Reshaping a nanobody against Csm2

The surface our nanobody covers is a helical face of the CRISPR system Cms protein Csm2, where exposed aromatic rings lie among charged side chains. What we say about its structure and binding comes from computation, and only experiments could confirm it.

Target: MSNGGLPKIVFWADEKAEMINPDLFSTVAEAWAKKIKEVGKIAKDKNKISQIRKFYDEVLLFSDRVKNEDQFKKMLPYLKMLNAKAAYADGRNHITKEFKDFIQDCVSLVNTKKDFDIFVKFFEAFMGFYRYYDELFDRRMRR

Starting nanobody: QVQLQESGGGLVQPGGSLRLSCAASGTDYLGPVLGWYRQAPGKERELVASILSSGRTIYAESVEGRFTISRDNVKNTLYLQMNSLKPEDTAMYYCRDFFRDSWGQGTQVTVSS

Co-folded model of the target and the binder:
């Protein structure tokens, strides 16, 4: 097991060969989703799915509008504003440091349109596991 | 636009068995996390069983050992085999795709002598 229990977020197994990390949409996405939900429950119900979804929905809006590398490069500064939005949400006690770190780590890996496309799919996988753990923890912790 | 449709419910005697099916349409593949829920009259909807694409399964304590969740990725179908049915299993049963956040319409299971 890794120190701290979280796998490193790495998009590419081999970027030159365009080979995506085979664990990214499964083991990595699940581990981060489980941890972020866990720490949110401990911190008096931070990281509510509605707060997490705001970030995912914004990524989807970028995805709908960015169709090529030229559009991506023009939109990259606005994608990086997610870091400021996460810092603001953390300062408002809506999210924990772990979710803020998740956003910062992911955004730091996005330098090309291909990176962004992987990020969109990774966040989608994360949200799917987040919905699952949100349900699972609520059923077991609502006493 | 994914649509889920449950089938296989009905009236069964205590100790009997039923197999529920949940067919997915509007997609080429099932989502990586699927589940069965049930809702008895006057109670909240509860997660009964879940299955991940890895094959890992989780069951509610009340059904463990009696119910088996499975998936057929070729037929795009989720199943719930329910054995040794009890009157307290009477409920409307729903399938859920967690990634798409979609639900079926439900199929009624009634366990009564």
């Amino acid at each position: 097991m890794s120190n701290g229990g979280l796998p490193k977020i790495v998009f590419w197994a081999d970027e030159k060969a365009e080979m995506i990390n085979p664990d990214l949409f499964s083991t990595v996405a699940e581990a981060w989703a489980k941890k972020i939900k866990e720490v949110g429950k401990i911190a008096k119900d931070k990281n509510k799915i509605s707060q997490i979804r705001k970030f995912y929905d914004e990524v989807l809006l970028f995805s709908d509008r960015v169709k090529n590398e030229d559009q991506f490069k023009k939109m990259l500064p606005y994608l990086k504003m997610l870091n400021a939005k996460a810092a603001y949400a953390d300062g408002r006690n809506h999210i924990t440091k772990e979710f803020k770190d998740f956003i910062q780590d992911c955004v730091s890996l996005v330098n090309t349109k291909k990176d962004f496309d992987i990020f969109v799919k990774f966040f989608e996988a994360f949200m799917g596991f987040y919905r699952y753990y949100d349900e699972l923890f609520d059923r077991r912790m609502r006493r | 636009q994914v649509q889920l449709q449950e089938s296989g419910g009905g009236l069964v005697q205590p100790g009997g068995s039923l197999r529920l099916s949940c067919a997915a349409s509007g997609t080429d593949y099932l989502g990586p996390v699927l589940g069965w829920y049930r809702q008895a009259p006057g109670k909240e909807r509860e997660l009964v069983a879940s299955i991940l694409s890895s094959g890992r399964t989780i069951y509610a304590e009340s059904v463990e050992g009696r119910f088996t969740i499975s998936r057929d990725n070729v037929k795009n179908t989720l199943y719930l085999q329910m054995n040794s049915l009890k009157p307290e299993d009477t409920a409307m049963y729903y399938c859920r795709d967690f990634f798409r956040d979609s639900w079926g319409q439900g199929t009624q299971v009634t366990v009564s002598s």

Residues are numbered sequentially along each chain, without an antibody numbering scheme. At the outset, the binder's V33, S50, L52 and F98 gather around target Y132. Its CDR3 loop meets target R131, while R56 and I58 in CDR2 reach target E30 and L136, respectively. Every change is made in the binder, and each mutant is compared with the template, the best design so far.

1. Q: Which direction does predicted binding move with V33→S?
A: Downward. V33, in CDR1, rests against target F129 and Y132, and with serine no reliable pose emerges. A small, polar side chain is probably poor cover for these rings. The starting design remains the template.

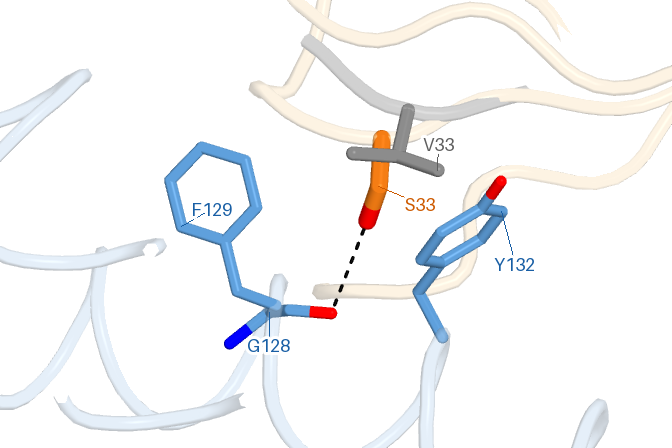
V33→S near target G128, F129 and Y132, with the old side chain gray, the new one orange and the target's residues blue. Throughout, dashed lines are the polar contacts of just the one model drawn; the description keeps to bonds found in a majority of the models.

2. Q: Assuming the S50→A mutant were built, would it beat the template at binding Csm2?
A: Probably not; it is predicted to fall short. S50, in CDR2, touches target Y132 and hydrogen-bonds to it. Alanine leaves the pose uncertain, and since it lacks only the hydroxyl, that bond probably matters.

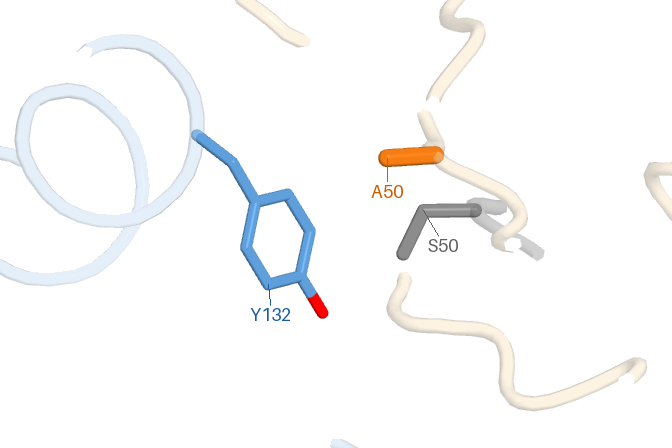
S50→A beside target Y132.

3. Q: How is predicted binding affected by F98→Y/D101→G?
A: Negatively. In CDR3, F98 lies against target R131, Y132 and E135, its backbone hydrogen-bonded to R131, which D101 also touches. The mutant has no dependable placement. The added hydroxyl or the lost acid could be responsible.

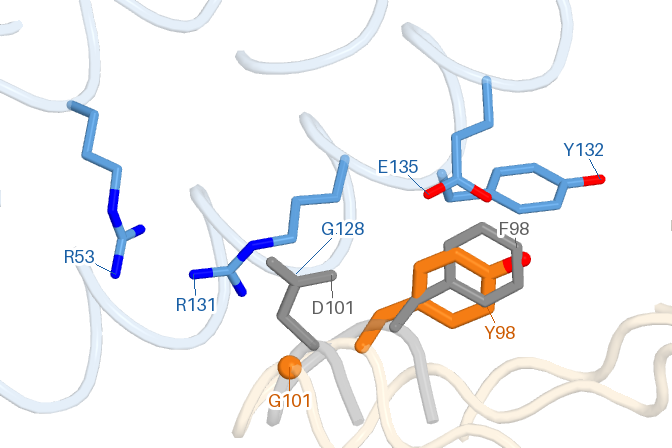
F98→Y/D101→G among target R53, R131, Y132 and E135.

4. Q: Would V33→I/I58→D likely compromise the binder's hold?
A: Unlikely; the predicted hold tightens greatly. I33 keeps valine's contacts with target F129 and Y132. D58 trades a nonpolar contact with target L136 for salt bridges to R139 and R140. Target E135 gains the binder's framework L47 as a neighbor and loses F98. Pairing an acid with arginines is a plausible source of the gain, though the two changes come together. This becomes the template.

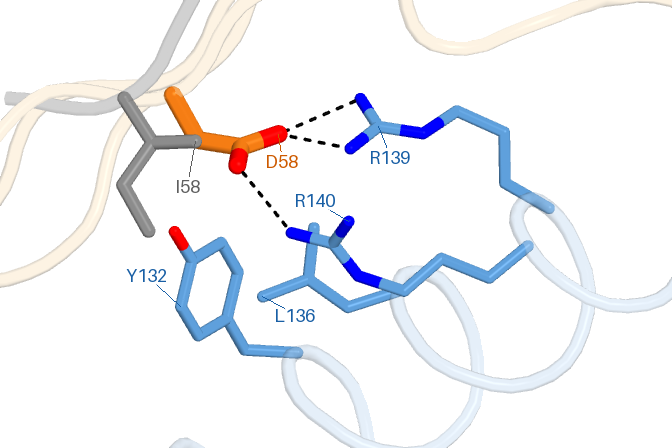
I58→D with target Y132, L136, R139 and R140.

5. Q: Which way does computed binding go with L52→V/F99→H/D101→R?
A: Sharply downward. In the template, L52 leans on target Y132, F99 covers A125, G128 and F129, and D101 now forms a salt bridge with R131. The mutant finds no convincing pose. Facing arginine with arginine may repel, but the shorter valine and more polar histidine are suspects too.

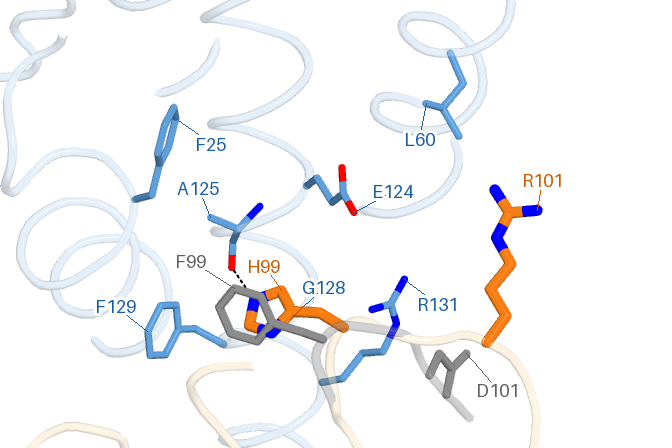
F99→H/D101→R near target E124, A125, G128, F129 and R131.

6. Q: If we built L52→Q/R96→Q/F98→I, would it outbind the template?
A: Probably not; it is predicted to fall far short. Removing the binder's R96, in CDR3, should ease a like-charge encounter with target R131. But L52 and F98 both flank target Y132, and altering them may cost more than that relief is worth. No trustworthy pose remains to tell us.

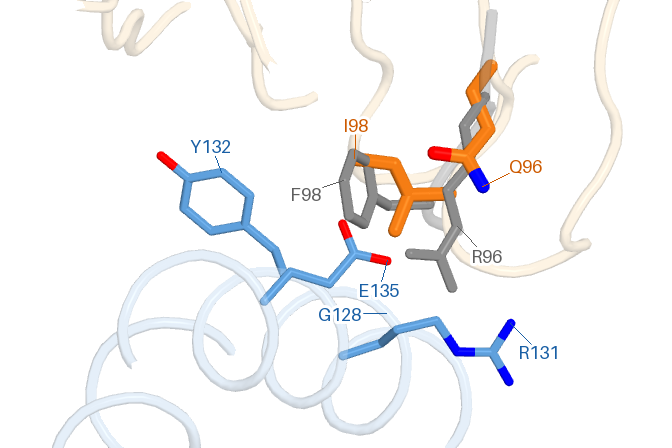
R96→Q/F98→I near target G128, R131, Y132 and E135.

7. Q: How does F98→L/D101→V affect expected binding?
A: Very negatively. Leucine stays hydrophobic but lacks the flat ring that F98 lays against target R131 and Y132, and valine cannot reproduce D101's salt bridge to R131. Either loss could explain why the binder's position becomes unclear.

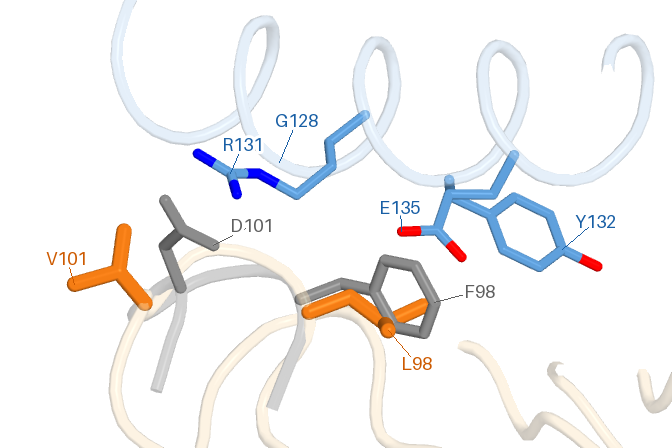
F98→L/D101→V near target G128, R131, Y132 and E135.

8. Q: Would R56→L/F98→I be likely to weaken the hold?
A: Yes, severely, by prediction. R56 makes a salt bridge with target E30 and a hydrogen bond with Y133, and leucine's side chain can make neither. The pose is unresolved. Notice that every mutant lacking F98 has fared worse, yet each carries another change as well.

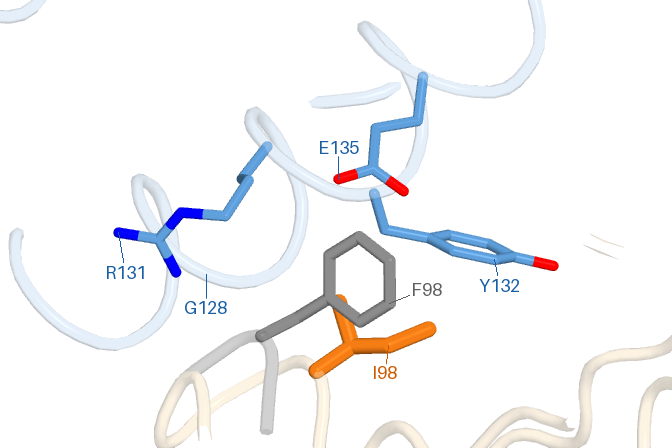
F98→I beside target G128, R131, Y132 and E135.

9. Q: Which direction does modelled binding move with I33→V/D58→T/D101→E?
A: Nowhere; it stays about flat. V33 still meets target F129 and Y132, while T58 gives up both salt bridges and only grazes Y132 and L136. In a shifted pose, E101 bridges to target R53 as well as R131, and F98 regains target E135. These gains may offset the losses. We keep the template, with I33 and D58.

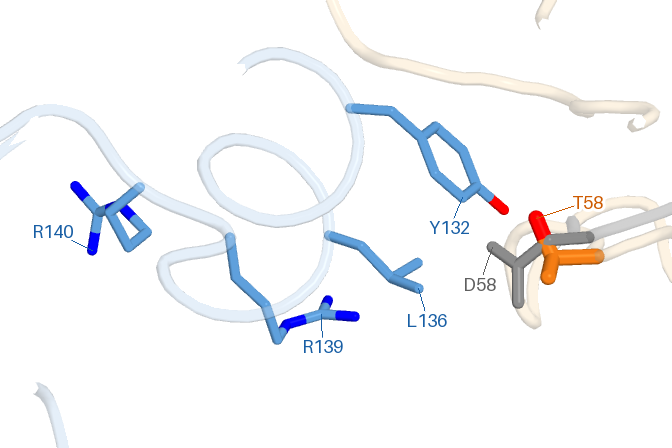
D58→T with target Y132, L136, R139 and R140.

10. Q: Assuming S50→Y were built, would it bind better than the template?
A: Probably not; the prediction is far worse. Tyrosine keeps a hydroxyl but carries it on a bulky ring, and no credible pose results. Taken with alanine, this suggests that position 50 needs both small size and a hydrogen bond to target Y132.

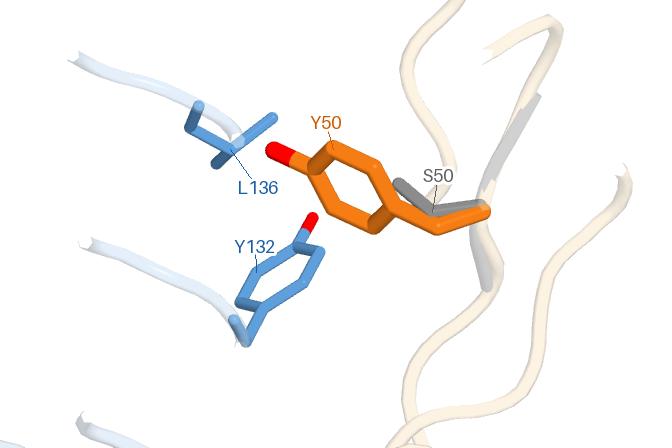
S50→Y laid onto the earlier design's pose, beside target Y132 and L136.

11. Q: How is computed binding affected by I33→T/S50→N/D101→S?
A: Negatively, and by a lot. Threonine brings polarity to target F129 and Y132, asparagine alters the hydrogen-bonding group beside Y132, and serine removes the charge that pairs with R131. With no settled pose, we cannot divide the blame.

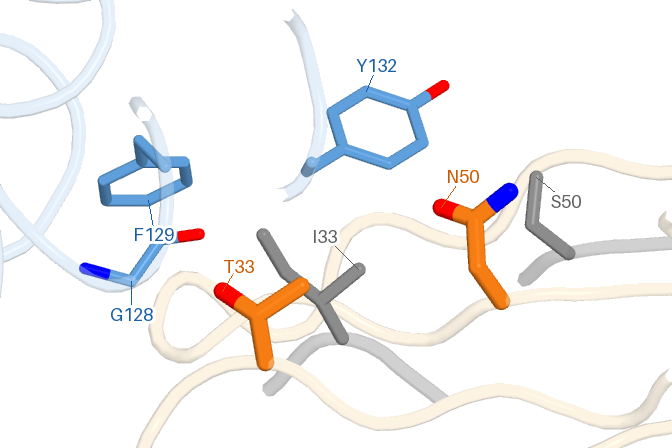
I33→T/S50→N near target G128, F129 and Y132.

12. Q: Would Y29→I likely compromise the hold?
A: Unlikely; the predicted hold stays about the same. Neither side chain at this CDR1 position keeps up a contact with Csm2, which fits the indifference. Y29 stays.

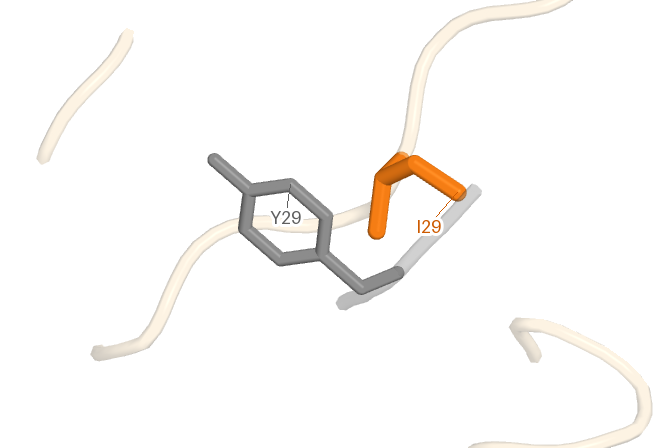
Y29→I, with no target residue close enough to be drawn.

13. Q: Which direction does predicted binding move with P32→G?
A: Upward. Neither residue has a lasting target contact, and the binder's D58 even loses its bridge to target R140, keeping R139. The contacts do not explain the gain; perhaps replacing rigid proline lets CDR1 settle better around I33. G32 joins the template.

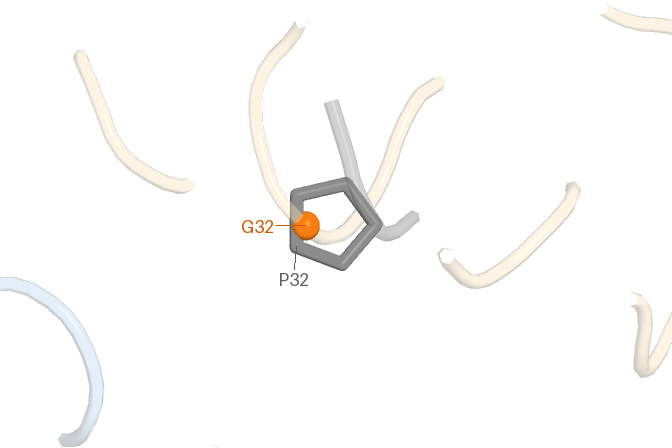
P32→G, with no target residue near enough to appear.

14. Q: If I33→F/S50→F/D58→E were built, would it beat the template at binding?
A: Probably not; it is expected to trail far behind. Two large rings replace side chains that already touch target Y132, and the acid paired with target R139 grows longer. No clear pose is found. Crowding seems likely, given how tyrosine fares at position 50.

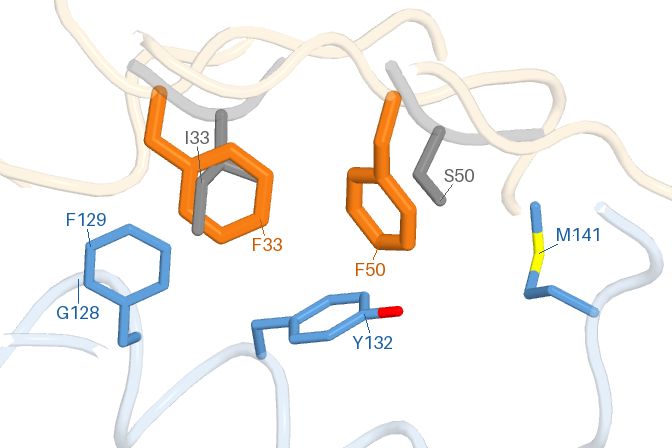
I33→F/S50→F near target G128, F129, Y132 and M141.

15. Q: How is modelled binding affected by L30→S/S54→D/F99→I?
A: Positively. Positions 30 in CDR1 and 54 in CDR2 make no steady target contact before or after. I99 leaves target A125 and F129, meets E124, and keeps both G128 and the backbone hydrogen bond to R131. The binder's I33 now reaches G128 too. Glycine leaves a helix surface open, and the two isoleucines may fit it more snugly. All three changes enter the template.

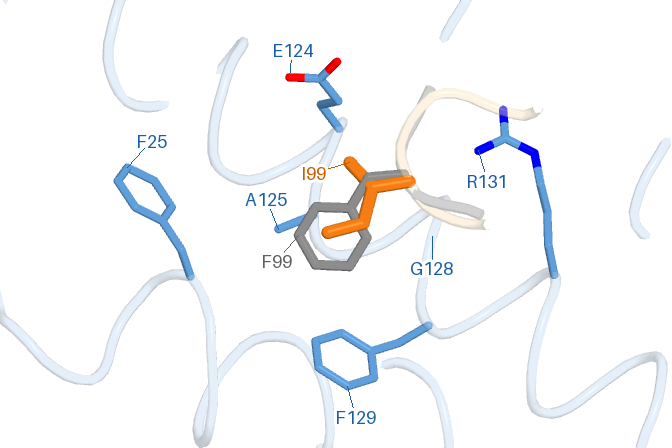
F99→I with target E124, A125, G128, F129 and R131.

16. Q: Would I33→L/L52→H/D101→Y likely loosen the hold?
A: Yes, greatly, as modelled. Leucine shifts the branch point of the side chain covering target G128, F129 and Y132; histidine puts a polar ring beside Y132; tyrosine forfeits the salt bridge to R131. Any of these could account for the lack of a reliable pose.

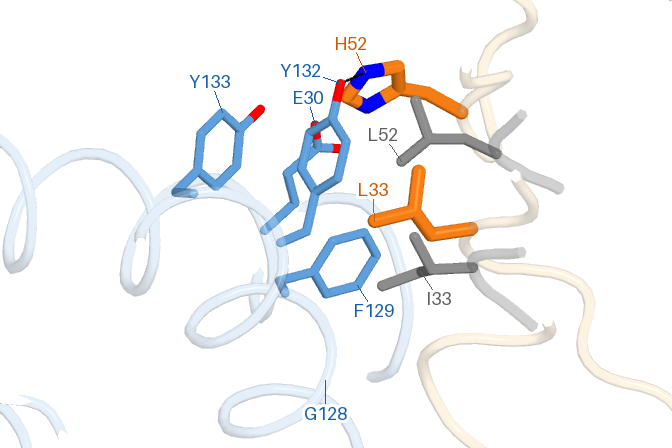
I33→L/L52→H near target E30, G128, F129, Y132 and Y133.

17. Q: Which way does expected binding move with I99→F?
A: Downward. Phenylalanine recovers target A125 and F129 but gives up E124, and the binder's I33 loses target G128. The backbone bond to R131 persists. This lone reversal shows that isoleucine itself contributes to the predicted gain of mutant 15, perhaps by leaving room for I33. We keep I99.

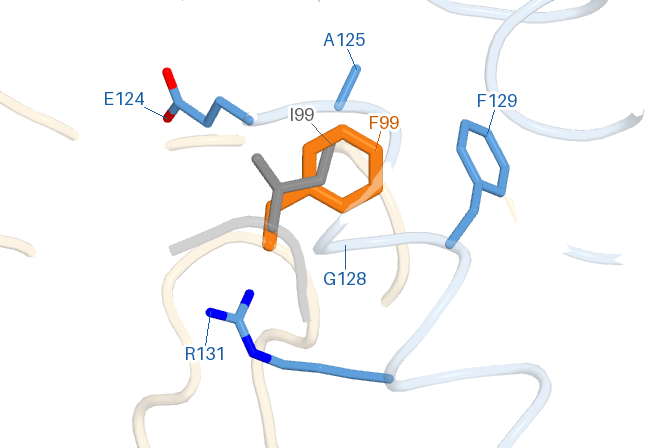
I99→F with target E124, A125, G128, F129 and R131.

18. Q: Assuming S50→D/D58→L were built, would it outbind the template?
A: Probably not; it is predicted to fall far short. The binder adopts a different pose. D50 abandons target Y132 and forms a salt bridge with R131, but presses against the like-charged E135. L58 exchanges the bridge to target R139 for contacts with Y132, E135, L136 and R143. The new contacts apparently do not repay the lost ones.

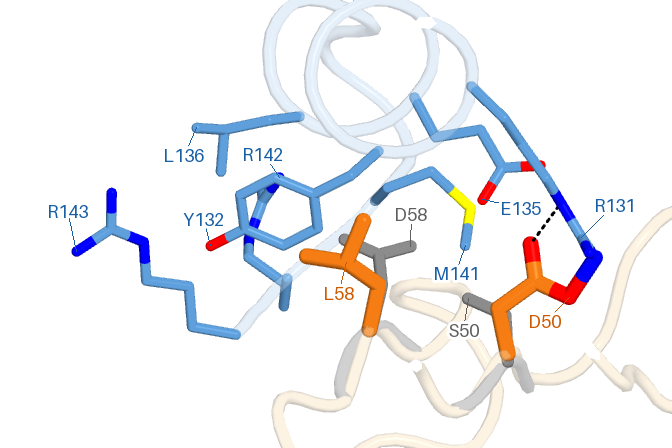
S50→D/D58→L, with the old binder laid onto the new pose, near target R131, Y132, E135, L136 and R143.

The best design overall is mutant 15, which carries L30→S/P32→G/V33→I/S54→D/I58→D/F99→I. It is predicted to bind far better than the starting nanobody, with a confidently modelled interface.

Final nanobody: QVQLQESGGGLVQPGGSLRLSCAASGTDYSGGILGWYRQAPGKERELVASILSDGRTDYAESVEGRFTISRDNVKNTLYLQMNSLKPEDTAMYYCRDFIRDSWGQGTQVTVSS

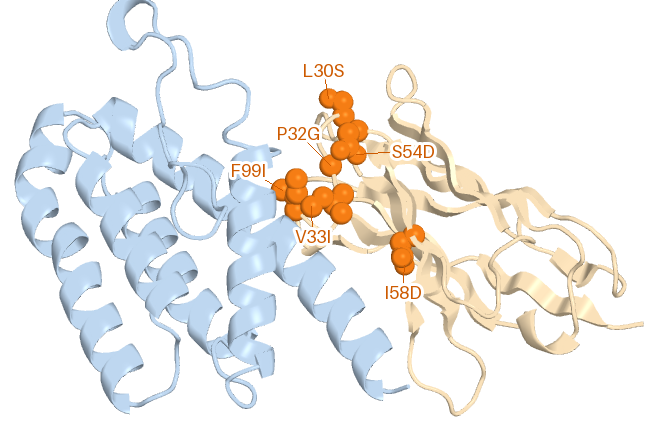
The whole final complex, with the target pale blue, the binder pale orange and the side chains that differ from the start as orange spheres.

So what does Csm2 want from a binder? The predictions favor a close fit around target G128, F129 and Y132: isoleucine or valine at binder position 33, a small hydrogen-bonding serine at 50, and isoleucine over phenylalanine at 99. They also favor keeping L52 and F98 against Y132, although these are only ever changed in company. Just before I33, they prefer glycine to proline.

Around that core, the favored designs pair opposite charges: binder D58 with target R139, D101 with R131, and R56 with E30. There is some latitude, since a mutant with T58 and the longer acid E101 draws level with its template. The backbones of binder residues 98 and 99 also hydrogen-bond to target R131, and framework Y37 and L47 cover target E135.

The predictions argue against serine at 33 and against either removing the hydroxyl or adding a ring at 50. With less certainty, because other changes come along, they discourage polar or aromatic side chains at 33, an acid at 50, and giving up the negative charge at 101.